Fitting a minibinder to a DUF2442 domain-containing protein

This site on a DUF2442 domain-containing protein mixes acidic side chains with greasy ones around a stretch of beta strand. That poses a chemical problem: covering hydrocarbon is favorable, but stripping water from charges and backbone groups costs energy unless they find new partners. No experiment stands behind what follows; the structures and the effects on binding are all computed.

The target sequence: MYPSVIKVTAETDYQIVVEFDNKESGILDLKPYLTVGVFRKLADPAVFNTVKVSFDTVEWANGVDLDPEFIYDKCIKKQSGQRLEGGVSLS

The starting binder, 86 residues long: SIDLILKSLDEMSMNEVIEIVEDIVKNMDLSRKEVNKLHGKFKKLMDRNKKEIDSDPELLKRAIEAGKAIFKYARKKGWGPFIANQ

Predicted complex (target, then binder):
């Protein structure tokens, strides 16, 4: 059984930071999915920033939610207390 | 026909809703649109019954498992990682 999302934060560049009930956390880049018809509205930051926890996954105000198995499998995981800023350093 | 089943869920307890959702995904051959309707209806019923679900750990576990069964059905069909709730 895949762990449940218990916290989500919208970040820049269409990423979300998620925390799971197994104490893992990670970051998921959703940019590749914004070309799908219903997901096009997520490209508006006002819509993207509506993301919230919905039971065991995340949901946006326009009624789209994600498969929690997909979230867990695709997010870049970190150890508890570790930040995921280090993927690419351009600053 | 799925529309009639989904409408009937409005009159049922959350335990009955969960059982019927699980039966639908196990036994029916659903279109992508029907899966979207099922998932959207189930989420609305979970929201309506949130206080009961949050206060009953066994019910919460069963509700989450039923929701995951809907996503598993969609995944087996190759419909990708998301459901657009109807």
């Amino acid at each position: 059984m895949y762990p449940s999302v218990i916290k989500v934060t919208a970040e820049t560049d269409y990423q979300i930071v998620v925390e799971f009930d197994n104490k893992e956390s990670g970051i998921l880049d959703l940019k590749p999915y914004l070309t799908v018809g219903v997901f096009r509205k997520l490209a508006d930051p006002a819509v993207f920033n509506t993301v919230k926890v919905s039971f065991d996954t995340v949901e946006w105000a326009n009624g789209v939610d994600l498969d929690p198995e997909f979230i867990y499998d695709k997010c870049i995981k970190k150890q508890s207390g570790q930040r995921l800023e280090g993927g690419v350093s351009l600053s | 026909s799925i529309d009639l089943i989904l409408k009937s869920l409005d009159e049922m307890s959350m335990n009955e809703v969960i059982e019927i959702v699980e039966d639908i995904v196990k036994n029916m051959d659903l279109s992508r649109k029907e899966v979207n309707k099922l998932h959207g209806k189930f989420k609305k019923l979970m929201d309506r019954n949130k206080k009961e679900i949050d206060s009953d750990p066994e019910l919460l576990k069963r509700a989450i498992e039923a929701g995951k069964a809907i996503f598993k059905y969609a995944r087996k069909k190759g419909w990708g990682p998301f459901i657009a709730n109807q």

Each candidate is made from the running best and compared with it. Mutated residues always belong to the binder, and the partners they touch belong to the target.

The first candidate changes methionine 46 to alanine and proline 81 to leucine. Met46 rests on target Phe55, while Pro81, in a loop, touches Phe70 and makes a backbone hydrogen bond with Asp67. The pair is predicted to impair binding. No reliable bound structure emerges, so contacts cannot explain why.

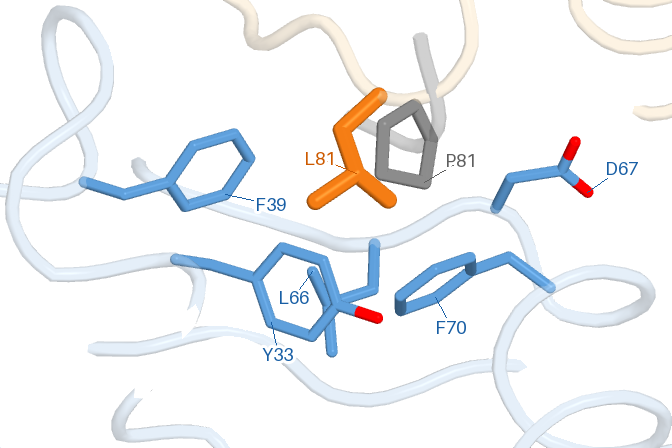
Proline 81 to leucine near target Asp67 and Phe70, with the old side chain gray, the new one orange and target residues blue. In every panel, a dashed line is a polar contact in that particular model; only those that persist from model to model count as bonds in the text.

Next come phenylalanine 71 to arginine and proline 81 to histidine. Phe71, in helix 4, lies against target Leu66, Asp67 and Pro68, and Pro81 also holds Asp67. The predicted effect is strongly negative. The binder's placement is again uncertain, though replacing two nonpolar contacts with polar groups is plausibly costly.

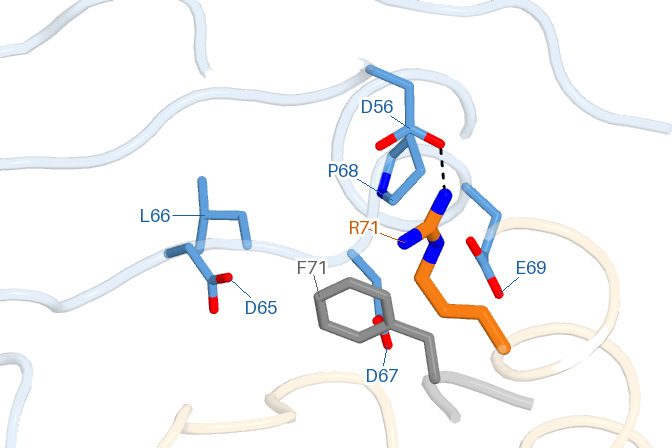
Phenylalanine 71 to arginine, with target Leu66, Asp67 and Pro68.

Lysine 72 to arginine is paired with isoleucine 83 to phenylalanine. Lys72 has no lasting partner, and Ile83, in the binder's strand, bonds backbone to backbone with target Asp65. This is expected to help, and it becomes the running best. Arg72 grazes Glu69 and Phe83 keeps the bond, while binder Lys50 and Phe82 gain contacts with target Phe55 and Val38, respectively. The benefit may come from a snugger overall fit.

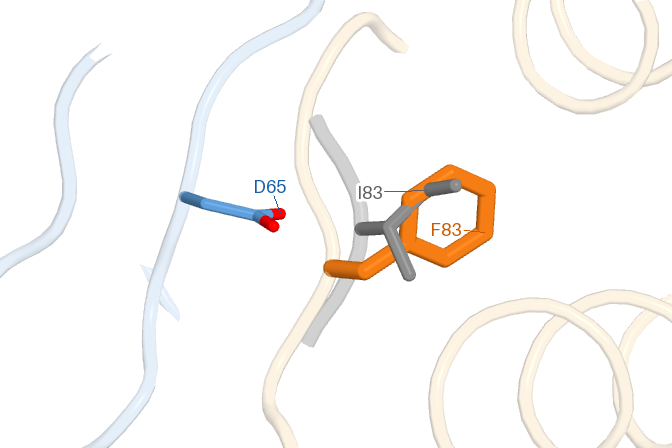
Isoleucine 83 to phenylalanine beside target Asp65.

Leucine 60 to glutamate and phenylalanine 83 to serine alter a light contact with target Phe55 and the residue bonded to Asp65. Together they are expected to hurt. Neither new residue holds a steady contact, and binder His39, Lys43 and Lys50 lose interactions too. Serine may support the strand less well than a large hydrophobic residue does.

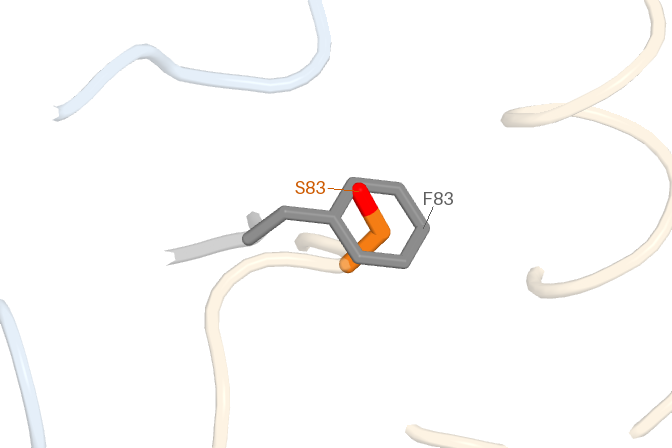
Phenylalanine 83 to serine, with the old binder overlaid on the new pose and no target residue near enough to draw.

Along the same strand, phenylalanine 82 to valine accompanies alanine 84 to proline. Phe82 covers target Val36, Val38 and Phe39, and Ala84 meets Val38. The predicted effect is negative. Val82 reaches only Phe39, and the backbone bonds to target Asp65 and Gly63 disappear. Valine's shorter reach and proline's constrained backbone could both contribute.

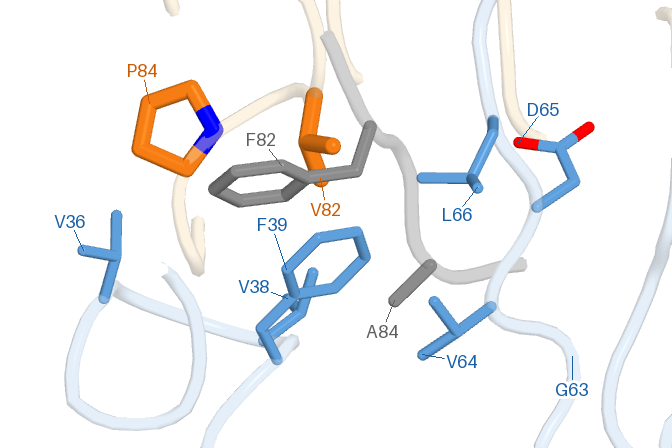
Phenylalanine 82 to valine and alanine 84 to proline, near target Val36, Val38 and Phe39.

Another candidate combines lysine 43 to isoleucine with isoleucine 64 to glutamate. Lys43, in helix 3, hydrogen bonds to target Ser54 and forms salt bridges with Glu59 and Asp65; Ile64 sits against Asp56. These mutations are predicted to impair binding. Ile43 merely brushes Asp65, and Glu64 puts a negative charge beside Asp56, so lost attraction and added repulsion are both likely.

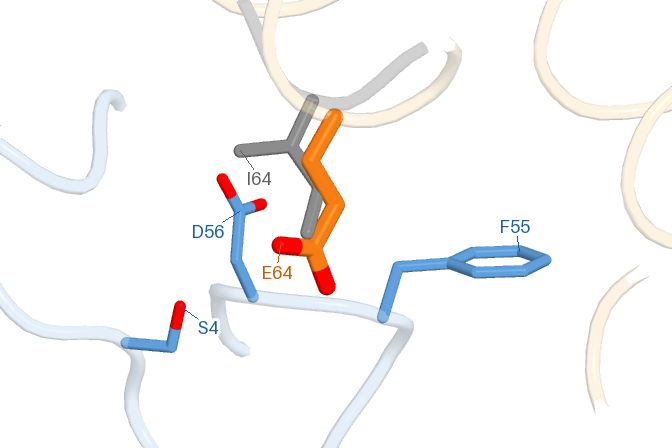
Isoleucine 64 to glutamate, with target Phe55 and Asp56.

Lysine 43 to isoleucine then appears with arginine 72 to glycine, replacing the same salt-bridging lysine and a faint contact with target Glu69. This combination is expected to hurt. There is no dependable pose to inspect, but it removes positive charge facing an acidic surface, and glycine tends to destabilize helices.

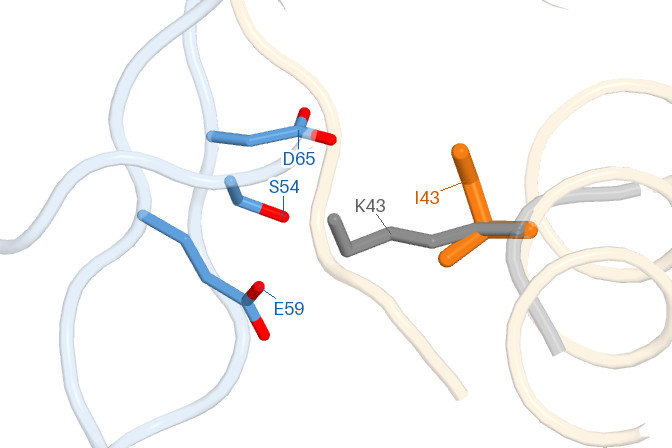
Lysine 43 to isoleucine among target Ser54, Glu59 and Asp65.

Lysine 50 to threonine and phenylalanine 83 to proline change the residues meeting target Phe55 and the Asp65 backbone. The effect on binding is predicted to be negative. Thr50 hardly reaches Phe55, and Pro83 touches Phe39 but loses the bond to Asp65. Proline has no amide hydrogen to donate, which probably makes it a poor strand partner.

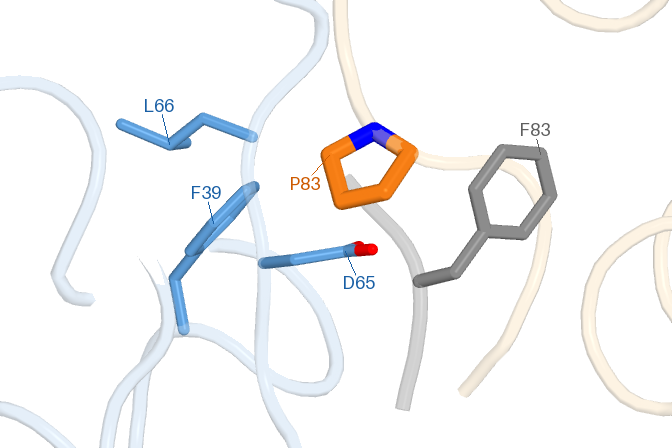
Phenylalanine 83 to proline near target Phe39, Asp65 and Leu66.

The next mutations are lysine 50 to glutamate and lysine 68 to arginine. Lys50 leans on target Phe55, while Lys68, in helix 4, touches Pro68 and bonds to the Tyr2 backbone. They are predicted to improve binding greatly, and both are carried forward. Glu50 stays on Phe55. Arg68 keeps the lysine's contacts, lies against Tyr2, hydrogen bonds to Ser4 and forms a salt bridge with Asp56. Its broad guanidinium group, able to serve several partners at once, is a likely reason, although neither mutation is tested alone.

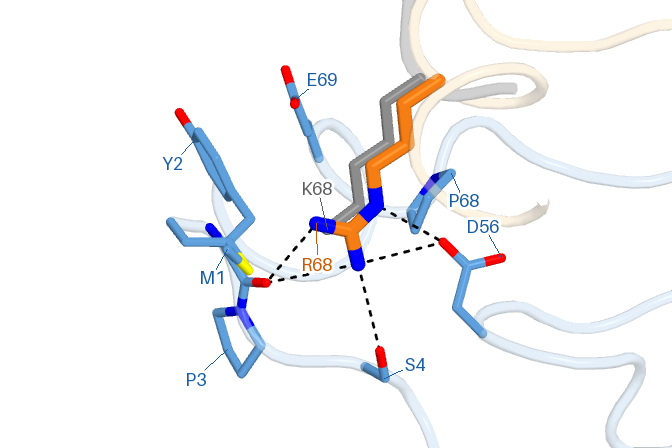
Lysine 68 to arginine, with target Tyr2, Ser4, Asp56 and Pro68.

Aspartate 54 to lysine comes with glutamine 86 to lysine. Asp54 skims target Phe55, and the terminal Gln86 has no regular partner. The predicted effect is positive, making this the running best. Lys54 settles against Phe55, while Lys86 stays free. Lysine's longer hydrocarbon stem may suit the ring, and the added positive charge may suit the acidic site.

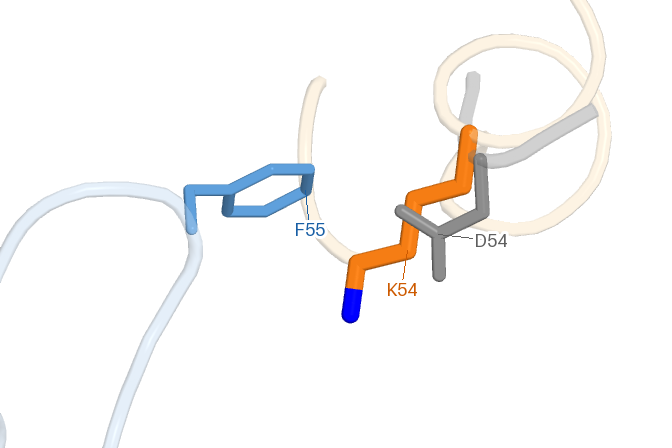
Aspartate 54 to lysine beside target Phe55.

Now lysine 54 to phenylalanine joins arginine 72 to tyrosine. Lys54 touches target Phe55, and Arg72 by this stage forms a salt bridge with Glu69. The change is expected to hurt. Phe54 still contacts Phe55, but Tyr72 finds no stable partner, suggesting that the lost bridge is the cost.

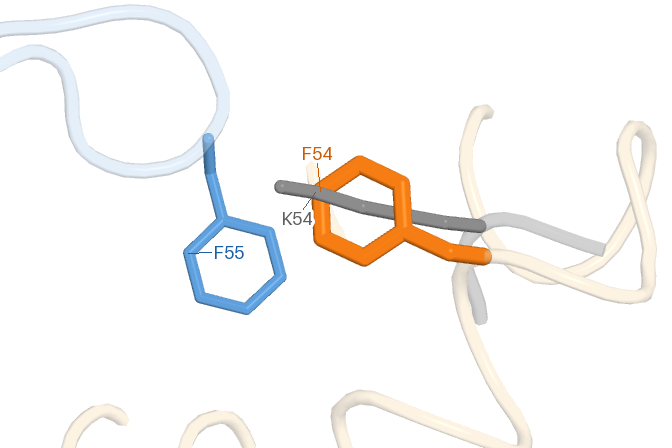
Lysine 54 to phenylalanine next to target Phe55.

Asparagine 49 to aspartate and alanine 84 to glutamate involve one residue without a steady contact and one resting on target Val38. Predicted binding is about the same, so the running best stands. Asp49 remains unengaged, and Glu84 only brushes Gly37 and Val38, perhaps leaving its charge in water.

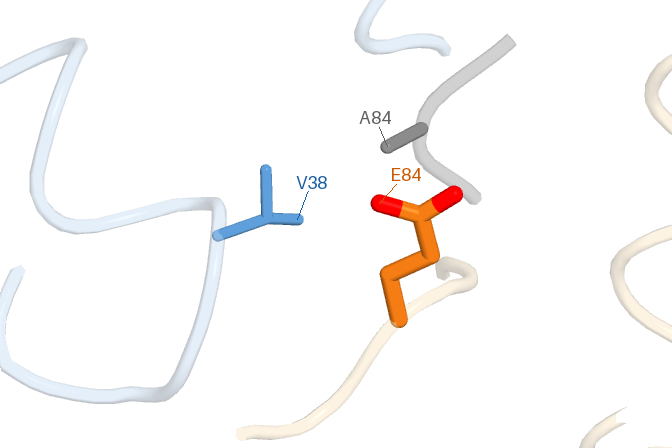
Alanine 84 to glutamate near target Val38, with the old binder overlaid on the new pose.

Arginine 72 to leucine and phenylalanine 83 to tyrosine change the partners of target Glu69 and the Asp65 backbone. This candidate is predicted to impair binding. Leu72 loses the salt bridge, and Tyr83 gives up the backbone bond for a glancing contact with Phe39. Either loss could be responsible; the contacts do not show why an added hydroxyl would disturb the strand.

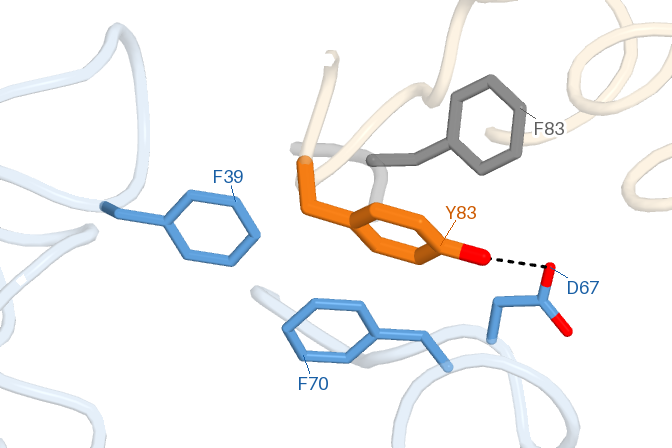
Phenylalanine 83 to tyrosine near target Phe39, Asp67 and Phe70, with the old binder overlaid on the new pose.

Methionine 46 to arginine and alanine 84 to glutamine replace side chains lying on target Phe55 and Val38. The predicted effect is neutral, and neither is kept. Arg46 stays on Phe55 and bonds to target Ser54, which binder Lys43 releases, while Gln84 bonds to Asp65. The new hydrogen bonds may only repay the cost of displacing water and earlier partners.

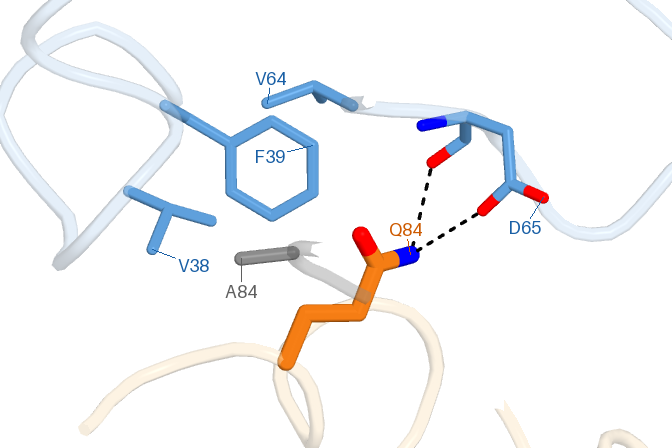
Alanine 84 to glutamine near target Val38 and Asp65, with the old binder overlaid on the new pose.

Glutamate 50 to lysine is tried with arginine 75 to leucine. Glu50 touches target Phe55, and Arg75, in helix 4, bridges to both Asp67 and Glu69. The pair is expected to hurt. Lys50 maintains the ring contact, whereas Leu75 has no lasting partner. The missing salt bridges are a likely cause, though the charge reversal at position 50 may contribute.

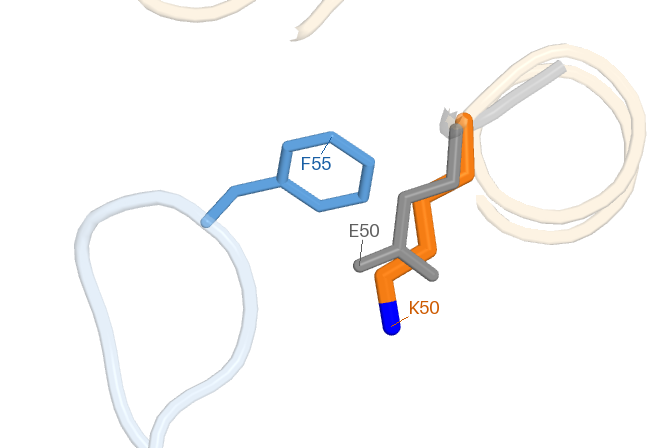
Glutamate 50 to lysine beside target Phe55.

Phenylalanine 71 to leucine and arginine 72 to methionine change neighbors that cover target Leu66, Asp67 and Pro68 and pair with Glu69. A large negative effect is predicted. Leu71 retains only Asp67, Met72 has no steady contact, and binder Arg68 slips off target Pro68. Other candidates lose Arg72 at less cost, hinting that the ring at position 71 matters.

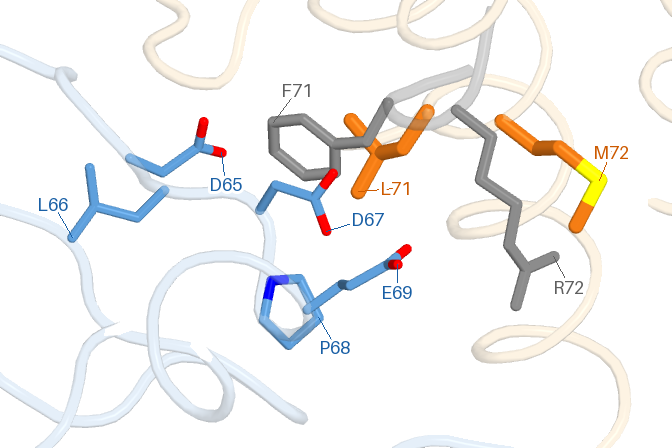
Phenylalanine 71 to leucine and arginine 72 to methionine, along target Asp65 through Glu69.

Arginine 72 to glutamate and phenylalanine 83 to arginine revisit the links to target Glu69 and Asp65. They are expected to hurt badly. Both links vanish, with Arg83 just grazing Phe39, Val64 and Asp65. Glu72 may also be repelled by the nearby target acids, compounding the loss of strand pairing.

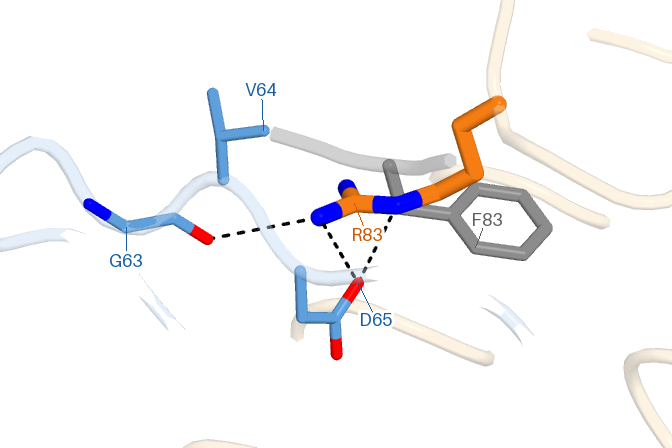
Phenylalanine 83 to arginine, with target Gly63, Val64 and Asp65.

Proline 81 to arginine goes with phenylalanine 82 to histidine. Pro81 holds target Asp67 and Phe70, and Phe82 spans Val36, Val38 and Phe39. These mutations are predicted to impair binding severely. Arg81 touches Phe70 without the backbone bond to Asp67, and His82 keeps only Phe39. Proline probably shapes the approach to the strand, while a smaller, more polar ring seems ill suited to the greasy patch.

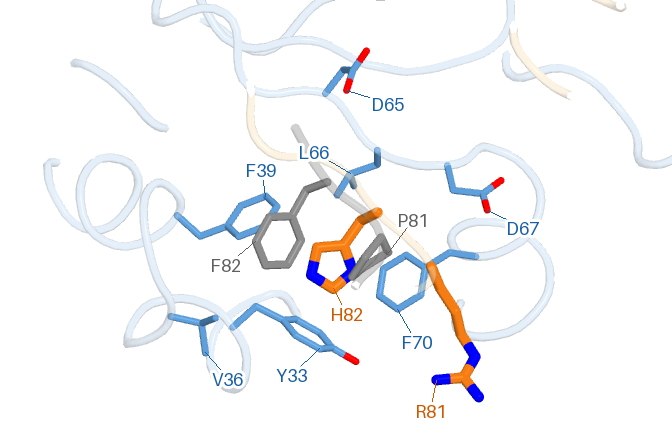
Proline 81 to arginine and phenylalanine 82 to histidine, near target Val36, Phe39, Asp67 and Phe70.

Histidine 39 to lysine and alanine 84 to isoleucine alter a hydrogen bond to target Asp65 and a contact with Val38. Predicted binding is essentially unchanged, and the running best stays. Lys39 forms a salt bridge with Asp65, and Ile84 reaches both Val38 and Val64. Why these additions bring no benefit is unclear from the contacts.

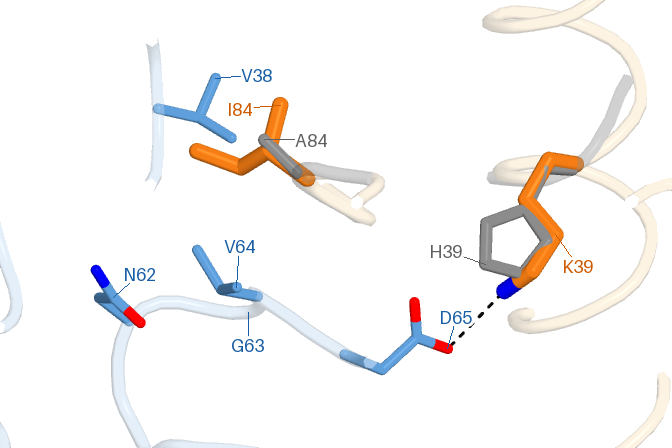
Histidine 39 to lysine and alanine 84 to isoleucine, with target Val38, Val64 and Asp65.

The best design overall carries Glu50, Lys54, Arg68, Arg72, Phe83 and Lys86, and is predicted to bind far better than the start.

Its sequence: SIDLILKSLDEMSMNEVIEIVEDIVKNMDLSRKEVNKLHGKFKKLMDRNEKEIKSDPELLKRAIEAGRAIFRYARKKGWGPFFANK

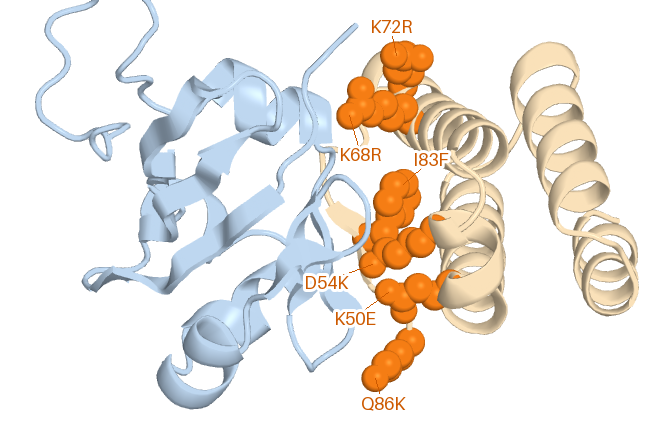
The final complex, with the target pale blue, the binder pale orange and side chains that differ from the start as orange spheres.

The predictions favor a binder that meets this target's acids with long, positive side chains: Arg68 at target Asp56, Arg72 at Glu69, Arg75 at Asp67 and Glu69, and Lys43 at Glu59. They also favor broad nonpolar rings, with binder Phe71 over target Leu66 through Pro68 and binder Phe82 over target Val36, Val38 and Phe39. Around target Phe55, long side chains from helix 3 supply packing even when their tips are charged.

The modelled backbone pairing with target Asp67, Asp65 and Gly63 runs through binder Pro81, Phe83 and Asn85. At position 83, only phenylalanine and isoleucine preserve it among the residues tried, whereas position 84 accepts varied chemistry. Since every mutation comes in a pair, individual preferences remain inferences, but the predictions argue against proline within the strand, replacing Pro81, shrinking the rings at 71 and 82, and putting neutral or acidic residues where the binder's positive charges meet the target's acids.